# Designing an antibody Fv against a *Clavibacter* protein

The target is the septum formation-related domain-containing protein from *Clavibacter michiganensis*.

Target sequence (residues unprefixed): MQGPAAAGVQAWDALLGGECIEPYATPWEEEFTVVDCGSEHHAQMVARVALPQTGDEFPGEDAVRDSADELCIADTVIDYAAARAYDDVQYQAAYPISQDEWMAGDRDVYCFVSRAGGGTFTGTIGVPQPPVVP

Starting Fv (heavy chain H:, light chain L:, each numbered sequentially): VH: EVQLQQSGAELVRPGALVKLSCKASGFRVRVNPIHWVKQRPEQGLEWIGWINAFIGETIYDPRFRGKASITADTSSNTAYLQLSSLTSEDAAVYYCATLLPPSKTPDFYWGQGTTLTVSA VL: DIQMTQSPSSLFASLGGKVTITCKASQDISDFLAWFQHKPGKGPRLLIHYADRLRPGIPSRFSGSGSGRDYSFSISNLEPEDIATYYCLQQYSGYTFGGGTKLEIK

The predicted pose of the binder on its target:
């Protein structure tokens, strides 16, 4: 499925990559309000990327976080020229943090950018993402 | 577990230079900014600046430009605050801090502070 | 540069009472304001984020309000453990602390 998801309220796991979000506080919300990226927005969910770990045993939060960081900061995810137009862009992510989530099949990282000073973006910060495969 | 471990207390002479360290664990300095804050009892808290290694930016409050230099070593996950040309005005407790959601709850995480004493 | 004017600089209050502290920004900061409690020997403790969002684990007798340039912080049902210095911090553009408010309970 090709992102971004439609404007309006979306469940966290309906996000596909490219969604501009207003309001935004944390990547761990159950729902997000998707808005047009031409409007001012507090955050963009720039990519939904599969974690590299496999198997039934949860790899541990540290390992998953380290993988999420590497996946989310890649040049294929972040347009750094666009990001540097704002001097305070920060990255945050949501990912599985427990054996229960891992066993339920949660294997994706949801990569977010926002401004540490709390300002807004206009336009996109993320690189266009390929379709998410179910 | 998110932690910021700061270097020990410093006693220095006027005109000297000092470099304070802040080692992070539980998150990566490469992706999350580190702030430095000065605290004197009569002056309260003053934001010195931050290093945002994610986008390669360092920002200082104008009052600390020329006084402070903030750097990071992402391979050791450590941020540094260098203070030059020390005077009695620089005697203070210095904190490093970061704002991040560790897993489910956003918070400001603070180091334990480093006391800098400047003696005549 | 965004300046923060916090008032009052000190307060005396009675146990069980209520106090209110204000911060005024030099420009609209769009609710990007935090409130911290600071006790000697420890780093500041975050109480409220985004002007009125109480951090989990902080008692509900702490509250924040305001918008634009004008923000308030209140403590009700004052307890002895509330003796501290309180600071606002703007997070809109750079970071600026208010001057602080020292709370004493008599």
């Amino acid at each position: 499925m090709q992102g971004p998801a439609a404007a309006g309220v979306q469940a966290w796991d309906a996000l596909l990559g490219g969604e501009c979000i207003e309001p935004y506080a944390t990547p761990w919300e159950e729902e997000f309000t998707v808005v047009d990226c031409g409007s001012e927005h507090h955050a963009q969910m720039v990519a939904r990327v599969a974690l590299p770990q496999t198997g039934d045993e949860f790899p541990g939060e540290d390992a998953v976080r380290d993988s999420a960081d590497e996946l989310c900061i890649a040049d294929t995810v972040i347009d750094y020229a666009a990001a540097r137009a704002y001097d305070d862009v920060q990255y945050q992510a949501a990912y599985p943090i427990s054996q229960d989530e891992w066993m339920a099949g949660d294997r994706d990282v949801y990569c977010f950018v926002s401004r540490a000073g709390g300002g807004t973006f206009t336009g996109t910060i993320g690189v266009p993402q390929p379709p998410v495969v179910p | 577990e998110v932690q910021l471990q700061q270097s020990g207390a410093e006693l220095v002479r006027p005109g000297a230079l000092v470099k304070l360290s802040c080692k992070a664990s539980g998150f990566r300095v490469r992706v999350n900014p580190i702030h430095w804050v000065k605290q004197r009892p009569e002056q309260g808290l003053e934001w010195i600046g931050w290093i945002n290694a994610f986008i390669g930016e360092t920002i200082y409050d104008p009052r600390f430009r020329g006084k402070a230099s903030i750097t990071a070593d992402t391979s050791s996950n450590t941020a540094y605050l260098q203070l030059s040309s020390l005077t009695s005005e620089d005697a203070a407790v210095y904190y490093c801090a970061t704002l991040l959601p560790p897993s489910k709850t956003p918070d400001f995480y603070w180091g334990q502070g480093t006391t800098l004493t400047v003696s005549a | 540069d965004i300046q923060m004017t916090q008032s009052p600089s000190s307060l005396f209050a009675s146990l069980g009472g209520k106090v209110t502290i204000t911060c005024k920004a030099s420009q609209d900061i769009s609710d990007f304001l935090a409130w911290f409690q600071h006790k000697p020997g420890k780093g500041p403790r975050l109480l409220i984020h985004y002007a009125d969002r109480l951090r989990p684990g902080i008692p509900s007798r702490f509250s924040g309000s305001g918008s634009g340039r004008d923000y308030s912080f209140s403590i009700s049902n004052l307890e002895p453990e509330d003796i501290a210095t309180y600071y606002c911090l703007q997070q809109y553009s750079g970071y600026t602390f208010g001057g602080g408010t020292k709370l004493e309970i008599k």

All structures and binding effects here are predicted by computation, not measured.

## H:Asn52 to Phe, H:Ser103 to Phe

Q: H:Asn52 in CDR-H2 hydrogen-bonds to the target's Val89 backbone, and the backbone of H:Ser103 in CDR-H3 to Trp28. What do these replacements do to binding?

A: They impair predicted binding, so the start remains the baseline. H:Phe52 meets Asp88 and Ala116, and H:Phe103 meets Glu61 and Ile97, but this packing apparently cannot repay the lost hydrogen bonds.

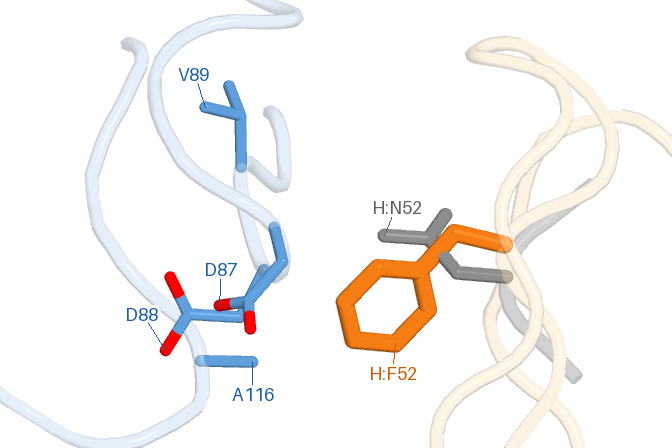
H:Asn52 to Phe (old side chain gray, new orange), with target Asp87, Asp88, Val89 and Ala116 in blue. The close-ups each come from a single predicted structure, whose polar contacts are dashed; some don't hold up in repeat predictions, and the text doesn't count them.

## H:Val31 to Leu, L:Tyr95 to Asn

Q: H:Val31 in CDR-H1 nestles against Asp69, Ile73 and Tyr91, while L:Tyr95 in CDR-L3 grazes Ala116. What is the consequence for binding?

A: Reduced predicted binding; the baseline stays. H:Leu31 loses Ile73, L:Asn95 has no stable partner, and the pose shifts. Leucine may be too long here.

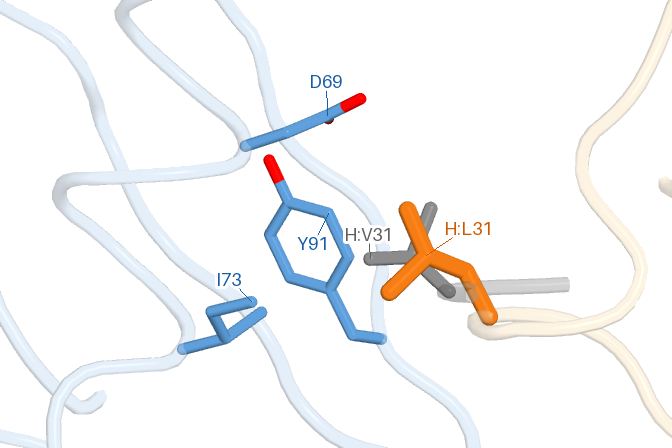
H:Val31 to Leu, with Asp69, Ile73 and Tyr91.

## H:Ile55 to Met, H:Leu100 to Tyr, L:Tyr95 to Arg

Q: H:Ile55 in CDR-H2 contacts Asp87 and Val89, and its backbone bonds to Arg84. H:Leu100 in CDR-H3 lacks lasting contact, and L:Tyr95 grazes Ala116. If I replace all three, does binding go down?

A: No, it is predicted to rise, giving a new baseline. H:Met55 reaches Tyr80 and Ala83, H:Tyr100 brushes the target's Arg65 and Tyr95, and L:Arg95 hydrogen-bonds to the Ala116 backbone. H:Arg30 gains a salt bridge with Glu70. Flexible methionine may suit the helix surface, though no replacement is tested alone.

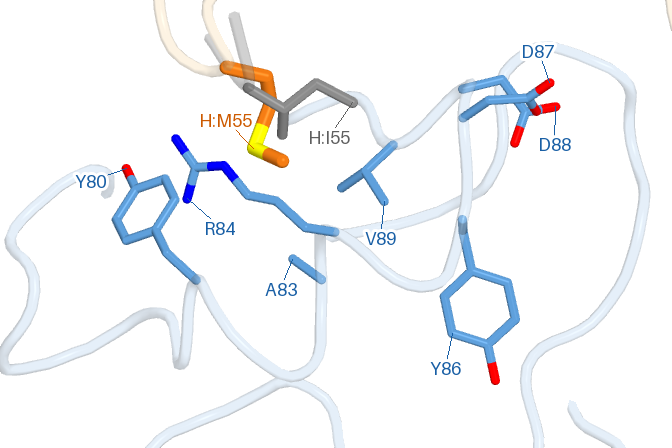
H:Ile55 to Met, with Tyr80, Ala83, Arg84, Asp87 and Val89.

## H:Arg28 to Asp, L:Tyr92 to Lys

Q: H:Arg28 in CDR-H1 forms salt bridges with Asp69 and Glu70. L:Tyr92 in CDR-L3 bonds backbone to backbone with Gly117, Gly118 and Gly119. Does this variant compromise recognition?

A: Yes, modelled recognition suffers, and the baseline stands. H:Asp28 only skims Asp69, and L:Lys92 disengages. The acidic helix probably repels aspartate.

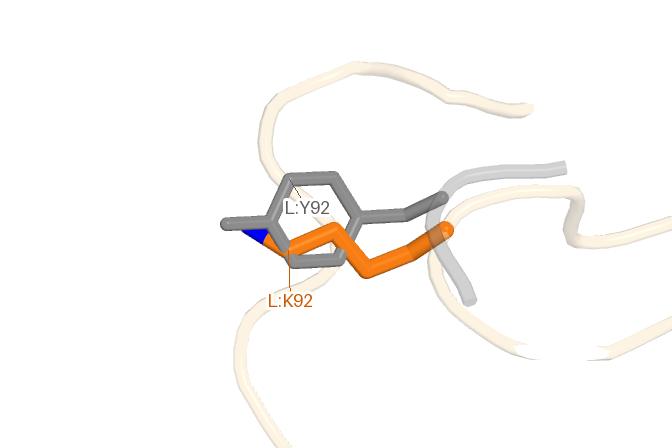
L:Tyr92 to Lys, with the old binder overlaid on the new pose.

## L:Gln91 to Asp, L:Arg95 to Tyr

Q: In CDR-L3, L:Gln91 shares a backbone hydrogen bond with Gly118, and L:Arg95 bonds to the Ala116 backbone. How does binding shift, if at all?

A: Downward in the prediction, so neither is kept. L:Tyr95 still bonds to Ala116, but L:Asp91 loses the Gly118 bond and H:Gly26 its bond to Arg65, which may explain the decline.

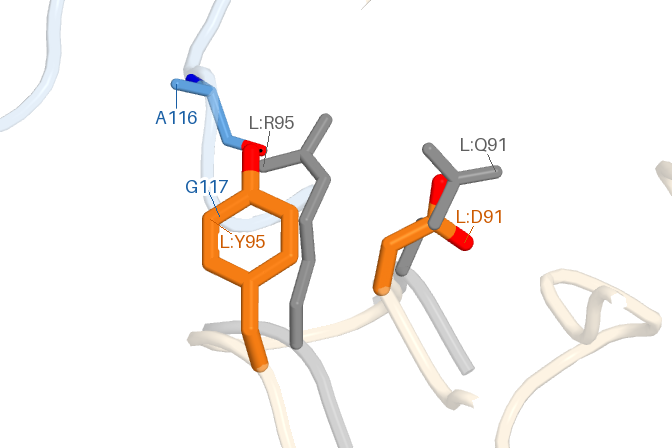
L:Arg95 to Tyr and L:Gln91 to Asp, with Ala116 and Gly117.

## H:Val31 to Ile, H:Asn52 to Gly, H:Ser103 to Tyr

Q: H:Val31 lies against Asp69, Ile73 and Tyr91, while H:Asn52 and H:Ser103 hydrogen-bond to Val89 and Trp28 respectively. What does this variant do to binding?

A: It greatly impairs predicted binding and is dropped. The Fv cannot be placed reliably, so contacts offer no explanation.

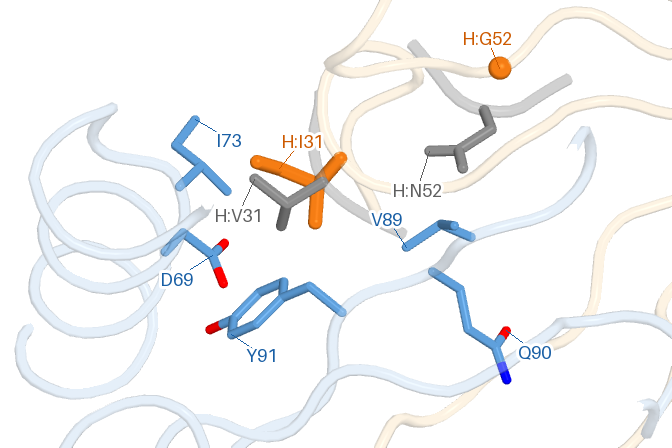
H:Val31 to Ile and H:Asn52 to Gly, with Asp69, Ile73, Val89, Gln90 and Tyr91.

## L:Phe32 to Gln, L:Gln91 to Glu

Q: L:Phe32 in CDR-L1 rests on His42, and the L:Gln91 backbone bonds to Gly118. What follows for binding?

A: Enhanced predicted binding; both join the baseline. The pose moves, leaving L:Gln32 in faint contact and L:Glu91 against Gly117. Despite several lost contacts, H:Arg28 gains packing with Asp69, and H:Arg30 with Glu70 and Ile73, so the benefit may be indirect.

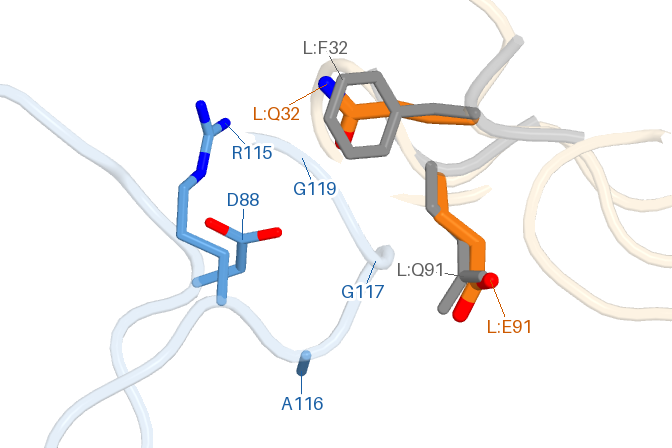
L:Phe32 to Gln and L:Gln91 to Glu, old binder overlaid, with Asp88, Arg115, Gly117 and Gly119.

## L:Gln32 to Pro, L:Gly94 to Ala

Q: L:Gln32 lightly touches Asp88, Arg115, Gly117 and Gly119, and L:Gly94 in CDR-L3 grazes Asp87. If I replace both, does binding fall?

A: Yes, computed binding drops sharply; the baseline stays. Neither new residue holds a contact, and H:Arg28 and H:Arg30 lose some helix packing. Both replacements restrict the backbone, possibly distorting their loops.

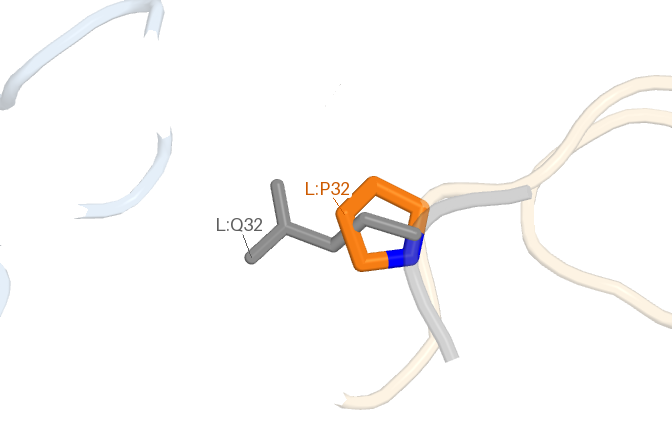
L:Gln32 to Pro, with the old binder overlaid on the new pose.

## H:Arg30 to Phe, H:Ile59 to Ala, L:Ser93 to Leu

Q: H:Arg30 in CDR-H1 pairs with Glu70 and leans on Ile73. H:Ile59 in CDR-H2 and L:Ser93 in CDR-L3 skim Asp87. Do these replacements compromise recognition?

A: Yes, severely in the prediction, and none is kept. H:Phe30 retains only Ile73, and the other two lose contact. H:Arg28 also loses its Glu70 salt bridge, suggesting that charge pairing there matters.

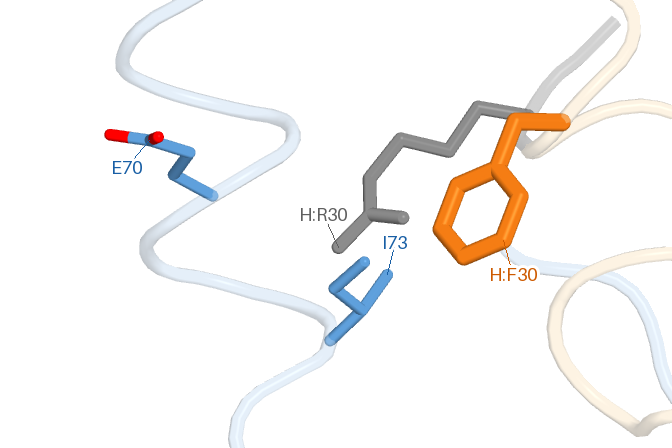
H:Arg30 to Phe, with Glu70 and Ile73.

## H:Arg30 to Ser, H:Leu99 to Ile, H:Tyr100 to Val

Q: H:Arg30 engages Glu70 and Ile73. In CDR-H3, H:Leu99 brushes Gln90 and Ala116, and the H:Tyr100 backbone bonds to Gln92. Which way, if any, does binding shift?

A: Predicted binding shifts far downward; the baseline holds. H:Ser30 and H:Val100 disengage, H:Ile99 merely grazes Gln90, and H:Arg28 loses its Asp69 salt bridge. Short, neutral serine probably cannot do arginine's job.

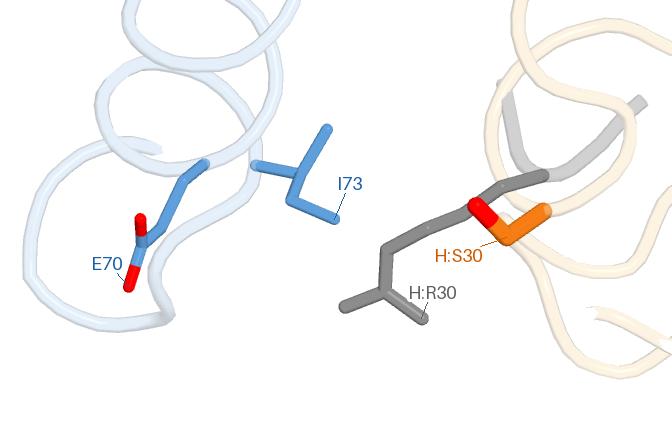
H:Arg30 to Ser, with Glu70 and Ile73.

## H:Gly26 to Asn, L:Tyr50 to Phe

Q: H:Gly26 in CDR-H1 now only skims Arg65, and L:Tyr50 in CDR-L2 lies on Gly118. What do these replacements do to binding?

A: They enhance predicted binding and enter the baseline. H:Asn26 has no lasting contact and L:Phe50 keeps Gly118, which explains little. The gain may come from CDR-H3, where H:Pro102 now meets Gln90 and Gln92, and H:Lys104 bonds backbone to backbone with Ala25.

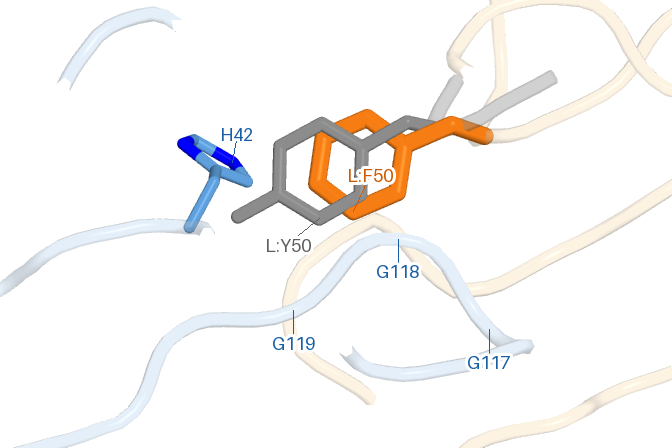
L:Tyr50 to Phe, with His42, Gly117, Gly118 and Gly119.

## L:Ser93 to Ala, L:Gly94 to Ser

Q: L:Ser93 brushes Asp87, to which the L:Gly94 backbone now hydrogen-bonds. What is this variant's binding consequence?

A: Greatly reduced predicted binding; it is discarded. Both positions release Asp87, and H:Lys104 loses Ala25. The loop may need a backbone shape that glycine adopts most easily.

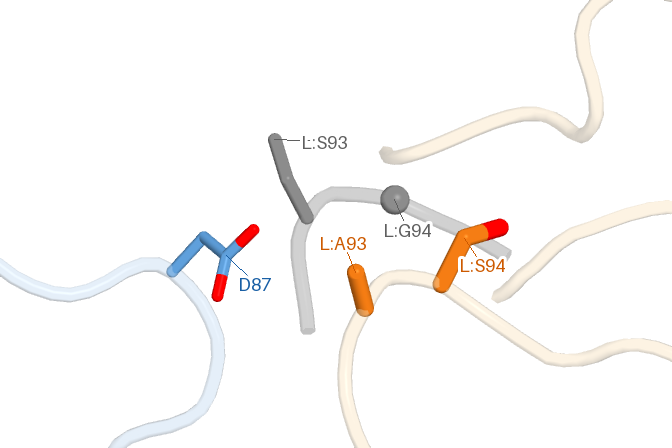
L:Gly94 to Ser and L:Ser93 to Ala, with Asp87.

## H:Val31 to Ala, L:Gly94 to Pro

Q: H:Val31 contacts Asp69, Ile73 and Tyr91, and L:Gly94 bonds to Asp87. If I introduce this pair, does binding go down?

A: Yes, modelled binding drops, leaving the baseline in place. H:Ala31 keeps all three partners, but L:Pro94 loses Asp87, and the shifted pose breaks two CDR-H1 salt bridges. Losing glycine's flexibility is again a plausible cause.

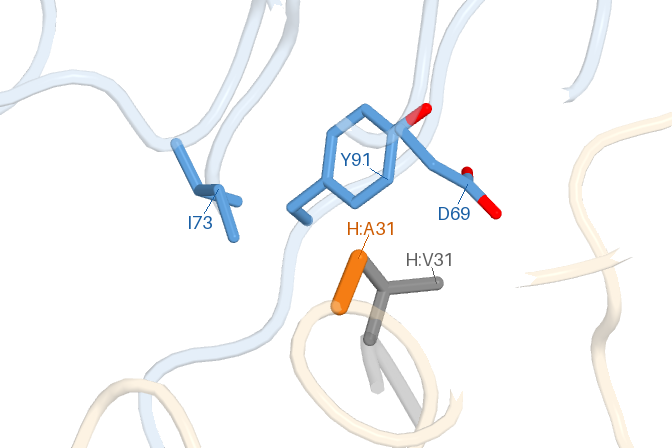
H:Val31 to Ala, with Asp69, Ile73 and Tyr91.

## H:Leu99 to Arg, H:Ser103 to Gly, L:Tyr92 to Arg

Q: H:Leu99 rests against Ala116. H:Ser103 grazes Ala25, Thr26 and Gln90, and L:Tyr92 grazes Asp87 and Arg115. Does this variant compromise recognition?

A: Yes, predicted recognition suffers badly, so it is set aside. H:Arg99 bonds to the Ala116 backbone, H:Gly103 bonds to Trp28, and L:Arg92 skims Arg115. The Fv repositions, costing H:Pro102 its packing with Gln90 and Gln92, and H:Arg28 with Asp66, which may outweigh the new bonds.

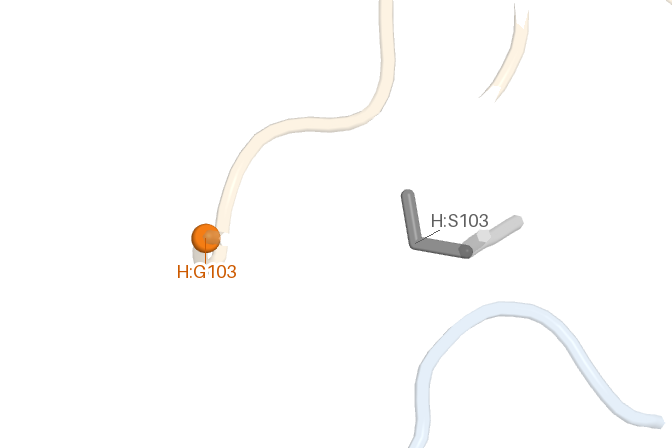
H:Ser103 to Gly, with the old binder overlaid on the new pose.

## H:Arg30 to Ser, H:Phe54 to Met

Q: H:Arg30 holds Glu70 and Ile73, while H:Phe54 in CDR-H2 sits among Ile73, Tyr80, Gln90 and Tyr91. How does binding shift, if at all?

A: Steeply downward in the prediction; the baseline stays. H:Ser30 disengages, H:Met54 keeps only Ile73 and Tyr91, and H:Arg28 loses two salt bridges as the pose changes. Lost charge and lost aromatic packing may both contribute.

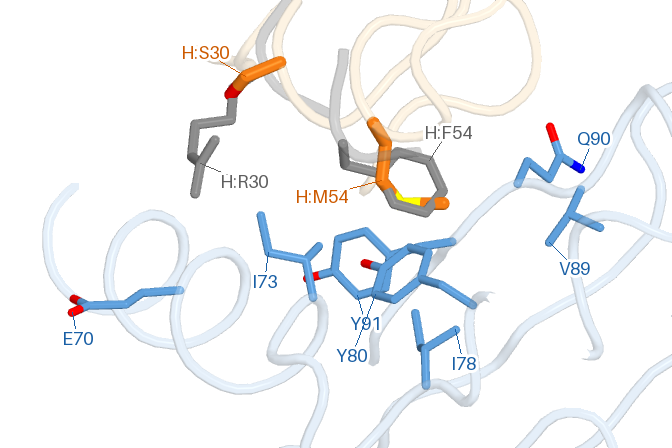
H:Phe54 to Met and H:Arg30 to Ser, with Glu70, Ile73, Tyr80, Gln90 and Tyr91.

## What this target wants from a binder

The best design, predicted to bind far better than the start, carries H:Gly26 to Asn, H:Ile55 to Met, H:Leu100 to Tyr, L:Phe32 to Gln, L:Tyr50 to Phe, L:Gln91 to Glu and L:Tyr95 to Arg. Its interface is confidently modelled.

Final sequence: VH: EVQLQQSGAELVRPGALVKLSCKASNFRVRVNPIHWVKQRPEQGLEWIGWINAFMGETIYDPRFRGKASITADTSSNTAYLQLSSLTSEDAAVYYCATLYPPSKTPDFYWGQGTTLTVSA VL: DIQMTQSPSSLFASLGGKVTITCKASQDISDQLAWFQHKPGKGPRLLIHFADRLRPGIPSRFSGSGSGRDYSFSISNLEPEDIATYYCLQEYSGRTFGGGTKLEIK

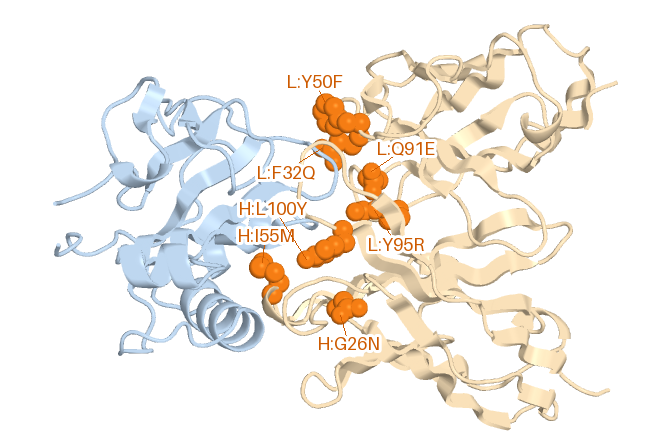
The final complex, target pale blue and binder pale orange, with replaced side chains as orange spheres.

The predictions favor long, positive side chains, H:Arg28 and H:Arg30, facing the acidic helix residues Asp66, Asp69 and Glu70. Beside them, they favor compact H:Val31, aromatic H:Phe54 and flexible H:Met55 over Ile73, Tyr80 and Tyr91, with polar H:Asn52 bonding to the Val89 backbone and H:Pro102 against the same strand. H:Leu99, L:Gln32, L:Phe50 and L:Glu91 pack along the loop from Ala116 to Gly118, while glycine at L:94 offers its backbone to Asp87.

They disfavor removing either CDR-H1 arginine, giving L:Gly94 a side chain, or replacing H:Val31, H:Asn52 or H:Phe54. Because every variant combines replacements, each single-position preference remains an inference.